Designing a minibinder against a Holdemanella Mu transposase domain-containing protein

Target sequence: LYILSDFPFHIEYDHHYYSVPHIYYKQEVTLKASYFDIIICDSMNHLICTHKRAYKPYPKYITKEEHMPESHRYYYLENKMNAESYKSWAKSYGSNVYEFICKVIGTFRYEEQSYKSCNGILHMCKNNPKAFSDAAAKICLESHIYSYTDFKKMLTKLINEKKTNRSETLPEHKNIRGKSHYE

Starting binder sequence: GPMTIEELRQRIEELEERFMAFFRYIQRQMPNADEEFYRGLSDFLEFQVRQFKAKRRPLRRRLREALRRQ

Folding the sequences together gives this model.
């Protein structure tokens, strides 16, 4: 017996989110998992929907379009894919990553052309210690190089130097845990 | 100024609707993305989900408090 997750129109199982038809929003449903399938039923054990069970880290959100409300307007939200959203995300990794992302965006004639590079850079920042990412960004800024490829090379070099030389470029306080998602 | 229970509920629903419109927009980009862009886009979405929850949390707290006084 399960209540839909804190994420609208989805139920979480094993680090993945599976959509449920929106008419069941805030209703209790049952999730049954097998090796291959996710089966979602109502309180009377009638089938609502199925999904193929996901095991890979991506995609995390398994959404069937027919489950979502039919009528939606695009809203102008601060969360939309735009330059300010990428700058905000970059700020979470450090001031040098923030400034670097600002510069990367500025190398393109149209900001939306930079979003693939921003995604790649910030994905790498997520998967590495913040100190390494911020240091790599600093070096790129000092060298006046503003690309995903340059950042990747620099970050890889710093990581490899740590493995062989025990680099002193890392901050002493690095393992920051995320906040709880519950209130 | 103080919001009524009805106003708090409406504000939360509007926030959720606006966020889900954004979420669906991003998801529609995912099937056409190459693997590297897809991973970055997924991480971007996770960050935006956290920002959405952070904006919603105080409204839900205020709603719970208002309901307790009713």
């Amino acid at each position: 017996l399960y209540i839909l997750s804190d994420f609208p129109f989805h139920i979480e199982y094993d680090h993945h989110y599976y959509s449920v038809p929106h008419i069941y929003y805030k209703q209790e449903v049952t999730l049954k998992a097998s090796y291959f399938d996710i089966i979602i039923c109502d309180s009377m054990n009638h089938l609502i929907c199925t999904h193929k069970r996901a095991y890979k880290p991506y995609p995390k959100y398994i959404t069937k379009e027919e489950h979502m409300p039919e009528s939606h307007r695009y809203y102008y939200l601060e969360n939309k894919m735009n330059a300010e959203s990428y700058k905000s995300w970059a700020k979470s990794y450090g001031s040098n990553v923030y400034e670097f992302i600002c510069k990367v965006i500025g190398t393109f004639r149209y900001e939306e052309q930079s979003y693939k590079s921003c995604n790649g850079i910030l994905h790498m920042c997520k998967n590495n210690p913040k100190a390494f990412s911020d240091a790599a960004a600093k070096i790129c800024l000092e060298s006046h190089i503003y690309s995903y490829t340059d950042f990747k090379k620099m970050l890889t070099k710093l990581i490899n130097e740590k493995k062989t030389n025990r680099s002193e470029t890392l901050p002493e306080h690095k393992n920051i845990r995320g906040k709880s998602h519950y209130e | 100024g103080p919001m009524t229970i009805e106003e708090l509920r409406q504000r939360i629903e509007e926030l959720e609707e606006r966020f889900m419109a954004f979420f669906r927009y991003i998801q529609r980009q995912m099937p056409n993305a190459d693997e590297e862009f897809y991973r970055g886009l997924s991480d971007f979405l996770e960050f935006q989900v956290r920002q959405f929850k952070a904006k919603r949390r105080p409204l839900r707290r205020r709603l719970r408090e208002a309901l307790r006084r009713q």

The target was a Mu transposase domain-containing protein from Holdemanella, possibly a single domain of it. The 70-residue binder lay against it with two helices. The first met target residues including Phe7, Pro8, Phe9, Glu65, His72 and Met81. The second reached the target's Asp6, Tyr58, Trp89, His123 and Lys126, among others. All structures and effects on binding here are computed estimates, presumably reasonable but never measured.

Each step modified the best design so far, called the incumbent. For binding to the target, the first substitution, R50E, was predicted to be inconsequential. Neither side chain at this second-helix position held a steady target contact, which probably explains why reversing the charge mattered little. The starting design remained the incumbent.

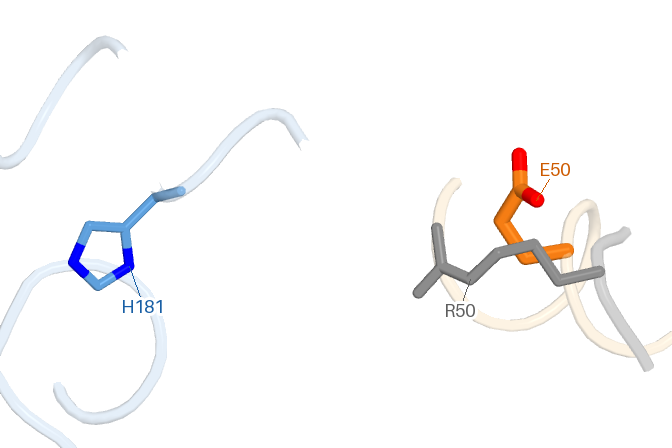
R50E is shown with target His181, with the old side chain gray, the new one orange and the target blue. Each close-up shows one of several predicted models, with close polar atoms joined by dashes; the text goes by what most predictions agree on, which may be fewer bonds.

Adding F19L and K55Y was expected to make binding weaker. Binder Phe19 had rested against target Phe7, while binder Lys55 had no steady partner. The variant could not be placed reliably and was dropped. Losing an aromatic pairing is a plausible cause, although the substitutions were not separated.

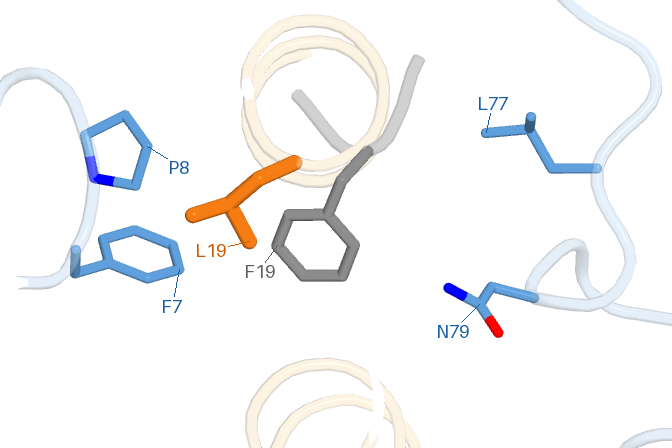
F19L is overlaid on the earlier pose, with target Phe7, Pro8, Leu77 and Asn79.

Judged against the incumbent, the M20Q, L41A and S42H variant had a looser predicted hold. Binder Met20 had covered target Phe7, Pro8 and Phe9, binder Leu41 had grazed target Met81 and Asn119, and binder Ser42 had met target Tyr58. Polar glutamine may suit the first, nonpolar patch poorly, but no dependable pose emerged to support this. None was kept.

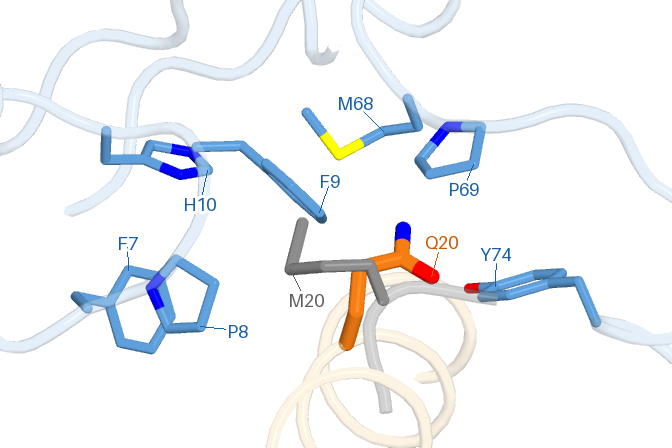
M20Q is shown with target residues including Phe7, Pro8 and Phe9.

For the F44M and F52Y variant, the computed affinity improved, making it the incumbent. On the binder's second helix, Met44 kept contact with target Ser85, Tyr86 and Trp89 but not Met81, and binder Tyr52 lay against target Pro8 as phenylalanine had. Flexible methionine may fit better among the aromatic rings, though the contacts do not explain the gain.

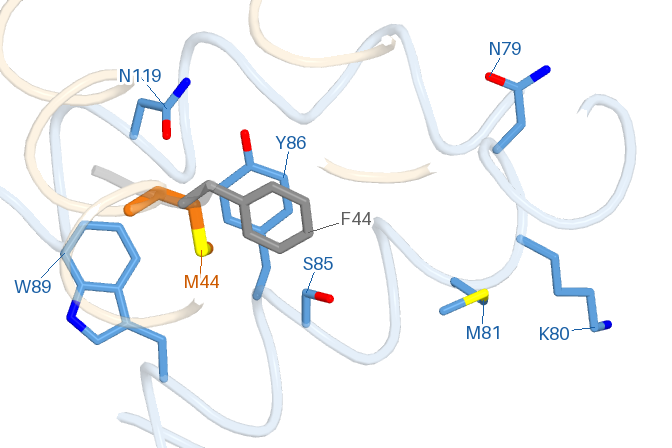
F44M is shown with target residues including Met81, Ser85, Tyr86 and Trp89.

For modelled binding, E14L, F23M and Y25Q together were very harmful. On the first helix, Glu14 had no steady partner, but Phe23 had touched target Phe7, His10, Tyr61 and Thr63. Binder Tyr25 had met target Glu78, Asn82 and Tyr115, with a backbone hydrogen bond to Glu78. Removing both rings may have cost too much packing. The variant lacked a credible pose and was discarded.

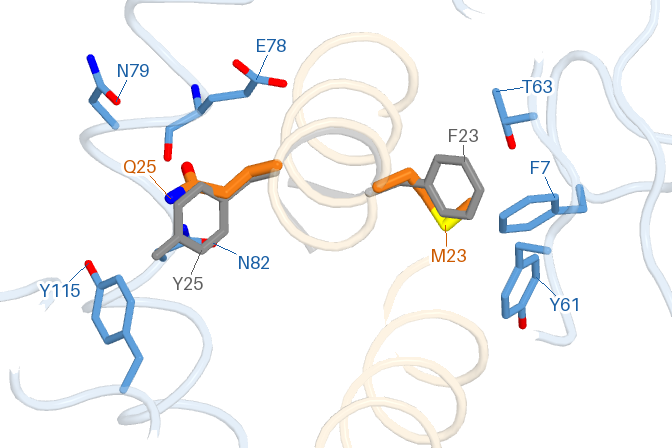
F23M and Y25Q are shown with target residues including Phe7, Tyr61, Glu78 and Tyr115.

Adding R39K, E46Q and K53E was expected to make binding much weaker. Binder Arg39 had leaned on target His123, while binder Glu46 and Lys53 had formed salt bridges with target Lys60 and Asp6, respectively. Neutralizing one pair and making the other repulsive could explain the result, though the variant's placement was uncertain. The incumbent stood.

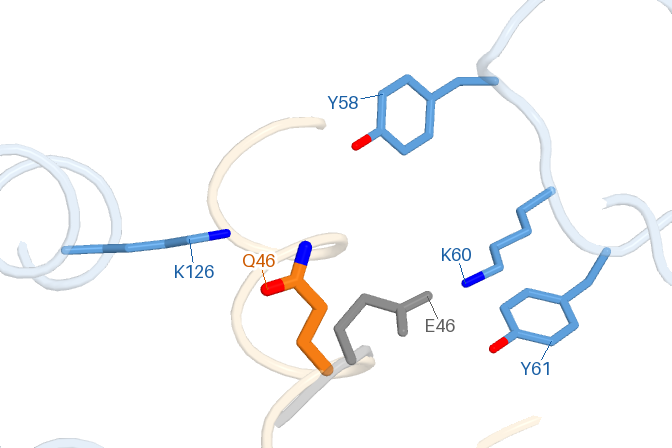
E46Q is overlaid on the earlier pose, with target Tyr58, Lys60, Tyr61 and Lys126.

Against the incumbent, the S42R variant's predicted hold was firmer, and it took over. Both side chains touched target Tyr58, but arginine can lay a long chain and a flat, charged group against an aromatic ring, which may account for the gain. Elsewhere, binder Arg24 gained contact with target His72, and binder Glu36 lost its hydrogen bond to target Tyr148.

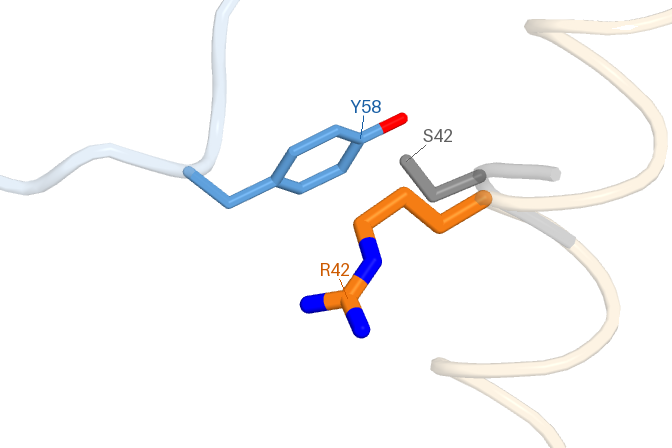
S42R is shown with target Tyr58.

For the F19V, F23Y and R56H variant, the computed affinity declined sharply. Both binder phenylalanines had contacted target Phe7, and binder Arg56 had held target Asp6 through a salt bridge and a hydrogen bond to its backbone. Disturbing several contacts with one target loop may have been too much, but no trustworthy pose was available. All were rejected.

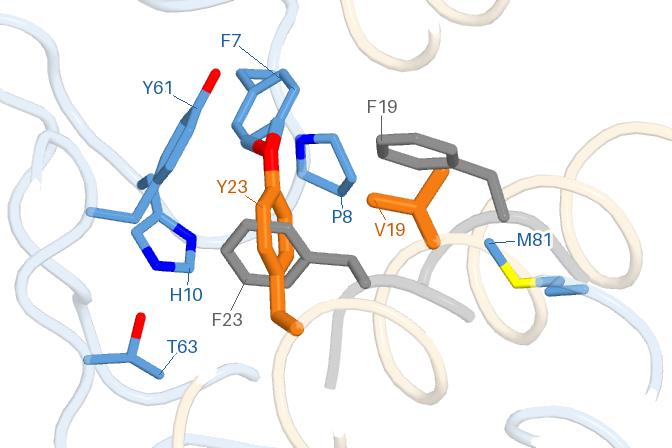
F23Y and F19V are shown with target residues including Phe7, Pro8, His10 and Tyr61.

Adding F47R alone was predicted to make binding far weaker. On the second helix, Phe47 had nestled against target Ser88, Trp89 and Ser92. The variant had no reliable pose and was set aside. This surface seems to prefer a nonpolar ring, perhaps because a charged group is costly to remove from water.

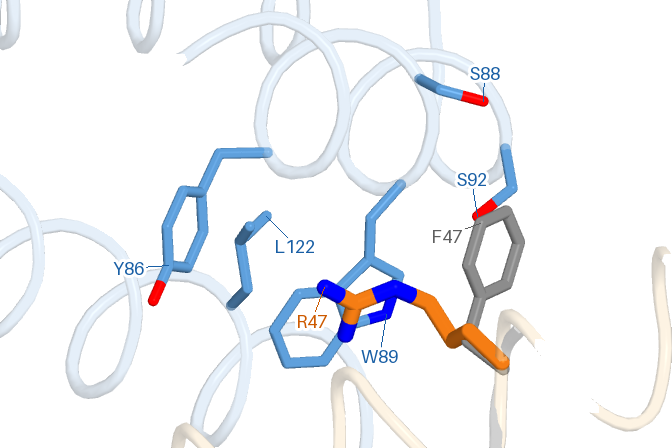
F47R is overlaid on the earlier pose, with target residues including Ser88, Trp89 and Ser92.

With F37Y, R39E and R42Y, the modelled hold was neither firmer nor looser than the incumbent's. Binder Tyr37 retained target Lys116 and Asn119, adding a backbone hydrogen bond to the latter but losing Tyr115. Binder Glu39 hydrogen-bonded to target His123 where arginine had packed, and binder Tyr42 extended beyond target Tyr58 to Lys60 and Tyr61. The new contacts brought no net advantage, so the incumbent stayed.

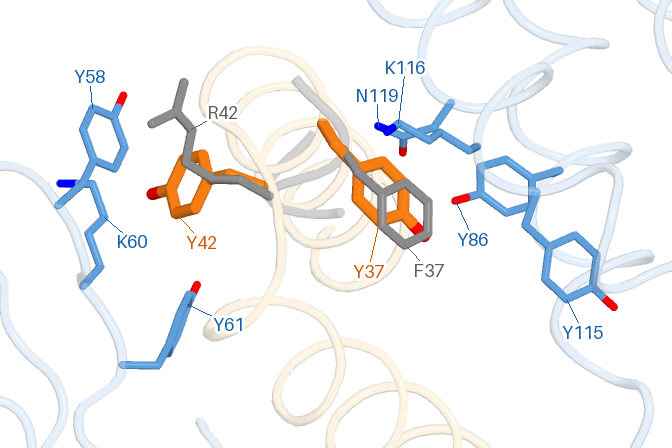
F37Y and R42Y are shown with target residues including Tyr58, Tyr61, Lys116 and Asn119.

For the R24L variant, the predicted affinity improved, and the substitution was kept. On the first helix, Arg24 had made a salt bridge with target Glu65 and a hydrogen bond to the backbone of target Pro69, but sat close to positively charged target Arg73. Leucine packed against target Glu65, Met68 and Arg73. Relief of repulsion may have outweighed the lost polar bonds, although binder Glu16 also gained contacts with target Phe9 and His72.

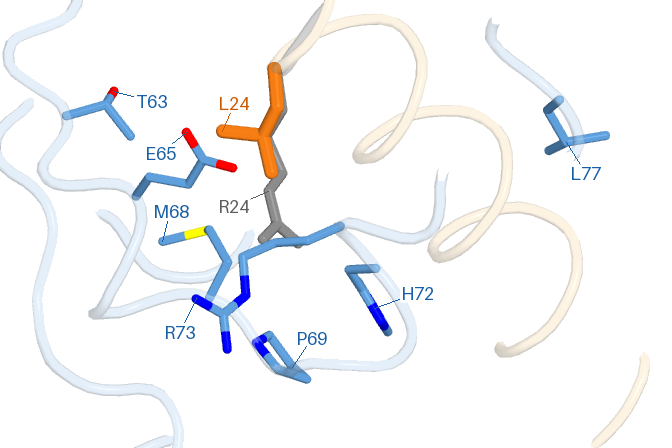
R24L is shown with target residues including Glu65, Met68, Pro69 and Arg73.

For binding, E17A, Y25S and R39E were computed to be beneficial, and all were carried forward. Binder Ala17 kept target His72 and exchanged Ser71 for Tyr75. Binder Tyr25 by then had no steady contact, whereas serine touched target Lys80 and hydrogen-bonded to the backbone of Met81. Binder Glu39 again bonded to target His123. Smaller side chains may have let the first helix settle closer, since binder Arg18 and Phe22 also gained contacts with target Asn79.

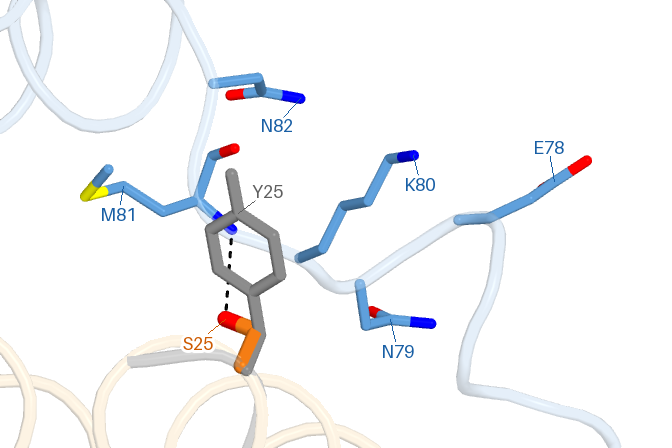
Y25S is shown with target Glu78, Asn79, Lys80, Met81 and Asn82.

Adding F23H, I26V and Q48F was expected to make binding tighter, giving a new incumbent. Binder His23 retained target Phe7 and Tyr61 but lost Thr63, which binder Leu24 and Gln27 picked up. Binder Val26 stayed against target Met81. Where binder Gln48 had only brushed target Ser85, phenylalanine covered Ser85, Ser88 and Trp89. That added packing is an attractive explanation, but it was not isolated.

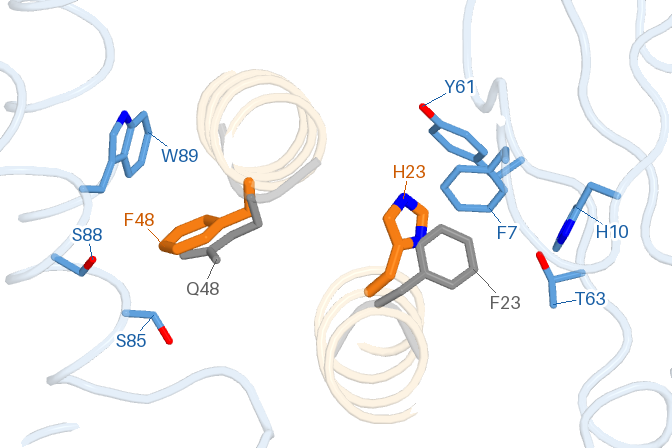
F23H and Q48F are shown with target residues including Phe7, Tyr61, Ser85 and Trp89.

Judged against the incumbent, the H23F, R42S and R56Q variant's predicted hold was about the same. Binder Phe23 regained target Thr63, while Ser42 and Gln56 let go of target Tyr58 and Asp6, respectively. Binder Arg60 also lost its salt bridge to target Asp6. The contacts do not readily explain why these losses were tolerated, but neither replaced arginine appeared indispensable here. The incumbent was retained.

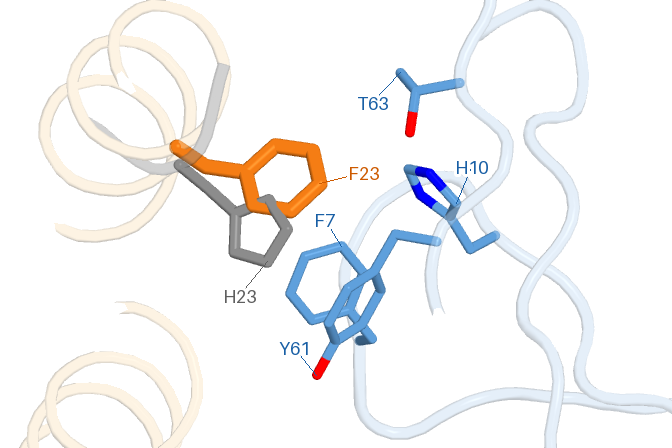
H23F is shown with target Phe7, His10, Tyr61 and Thr63.

For the R18M, H23F and S25Q variant, the computed affinity declined. Binder Gln25 preserved serine's contacts, and Phe23 again reached target Thr63. Binder Met18 stayed with target Asn79 but lost Tyr75, while binder Phe22 lost its backbone hydrogen bond with target Asn79 and its contact with Ser85. Poorer seating of the first helix may have been responsible, and the variant was dropped.

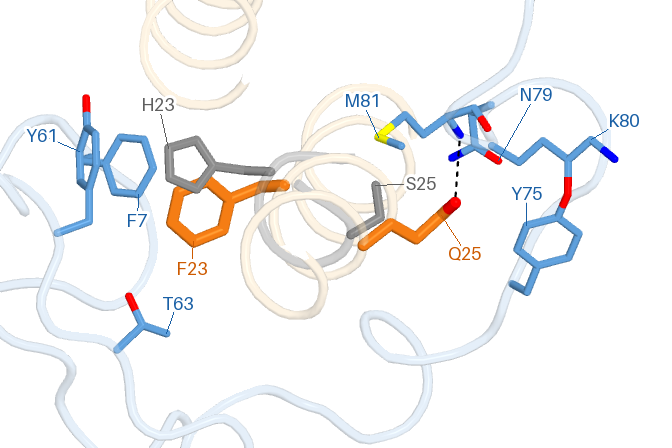
S25Q and H23F are shown with target residues including Phe7, Tyr61, Lys80 and Met81.

The best design overall carried E17A, F23H, R24L, Y25S, I26V, R39E, S42R, F44M, Q48F and F52Y. It was predicted to bind far better than the start, through a confidently modelled interface.

Final binder sequence: GPMTIEELRQRIEELEARFMAFHLSVQRQMPNADEEFYEGLRDMLEFFVRQYKAKRRPLRRRLREALRRQ

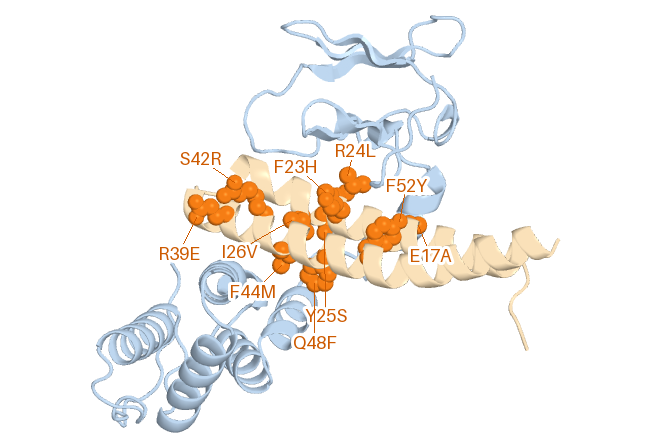
The final complex is shown with the target pale blue, the binder pale orange and the side chains that differ from the start as orange spheres.

The predictions favored a binder that covered two largely nonpolar patches. Binder Phe19, Met20, His23 and Tyr52 gathered around target Phe7 and Pro8, with phenylalanine also plausible at position 23, while binder Met44, Phe47 and Phe48 covered target Trp89. On the first helix, the predictions favored leucine over arginine at 24 and, less certainly, small residues at 17 and 25, with Arg18 retained against target Tyr75 and Asn79. On the second, they favored arginine at 42 beside target Tyr58, and were consistent with an acid at 46 near the target's lysines and a base at 53 near its Asp6.

The clearest thing to avoid in these predictions was arginine at binder position 47. Shrinking Phe19, making position 20 polar and disrupting the charges at 46 and 53 also looked unfavorable, although each was tried only alongside other substitutions.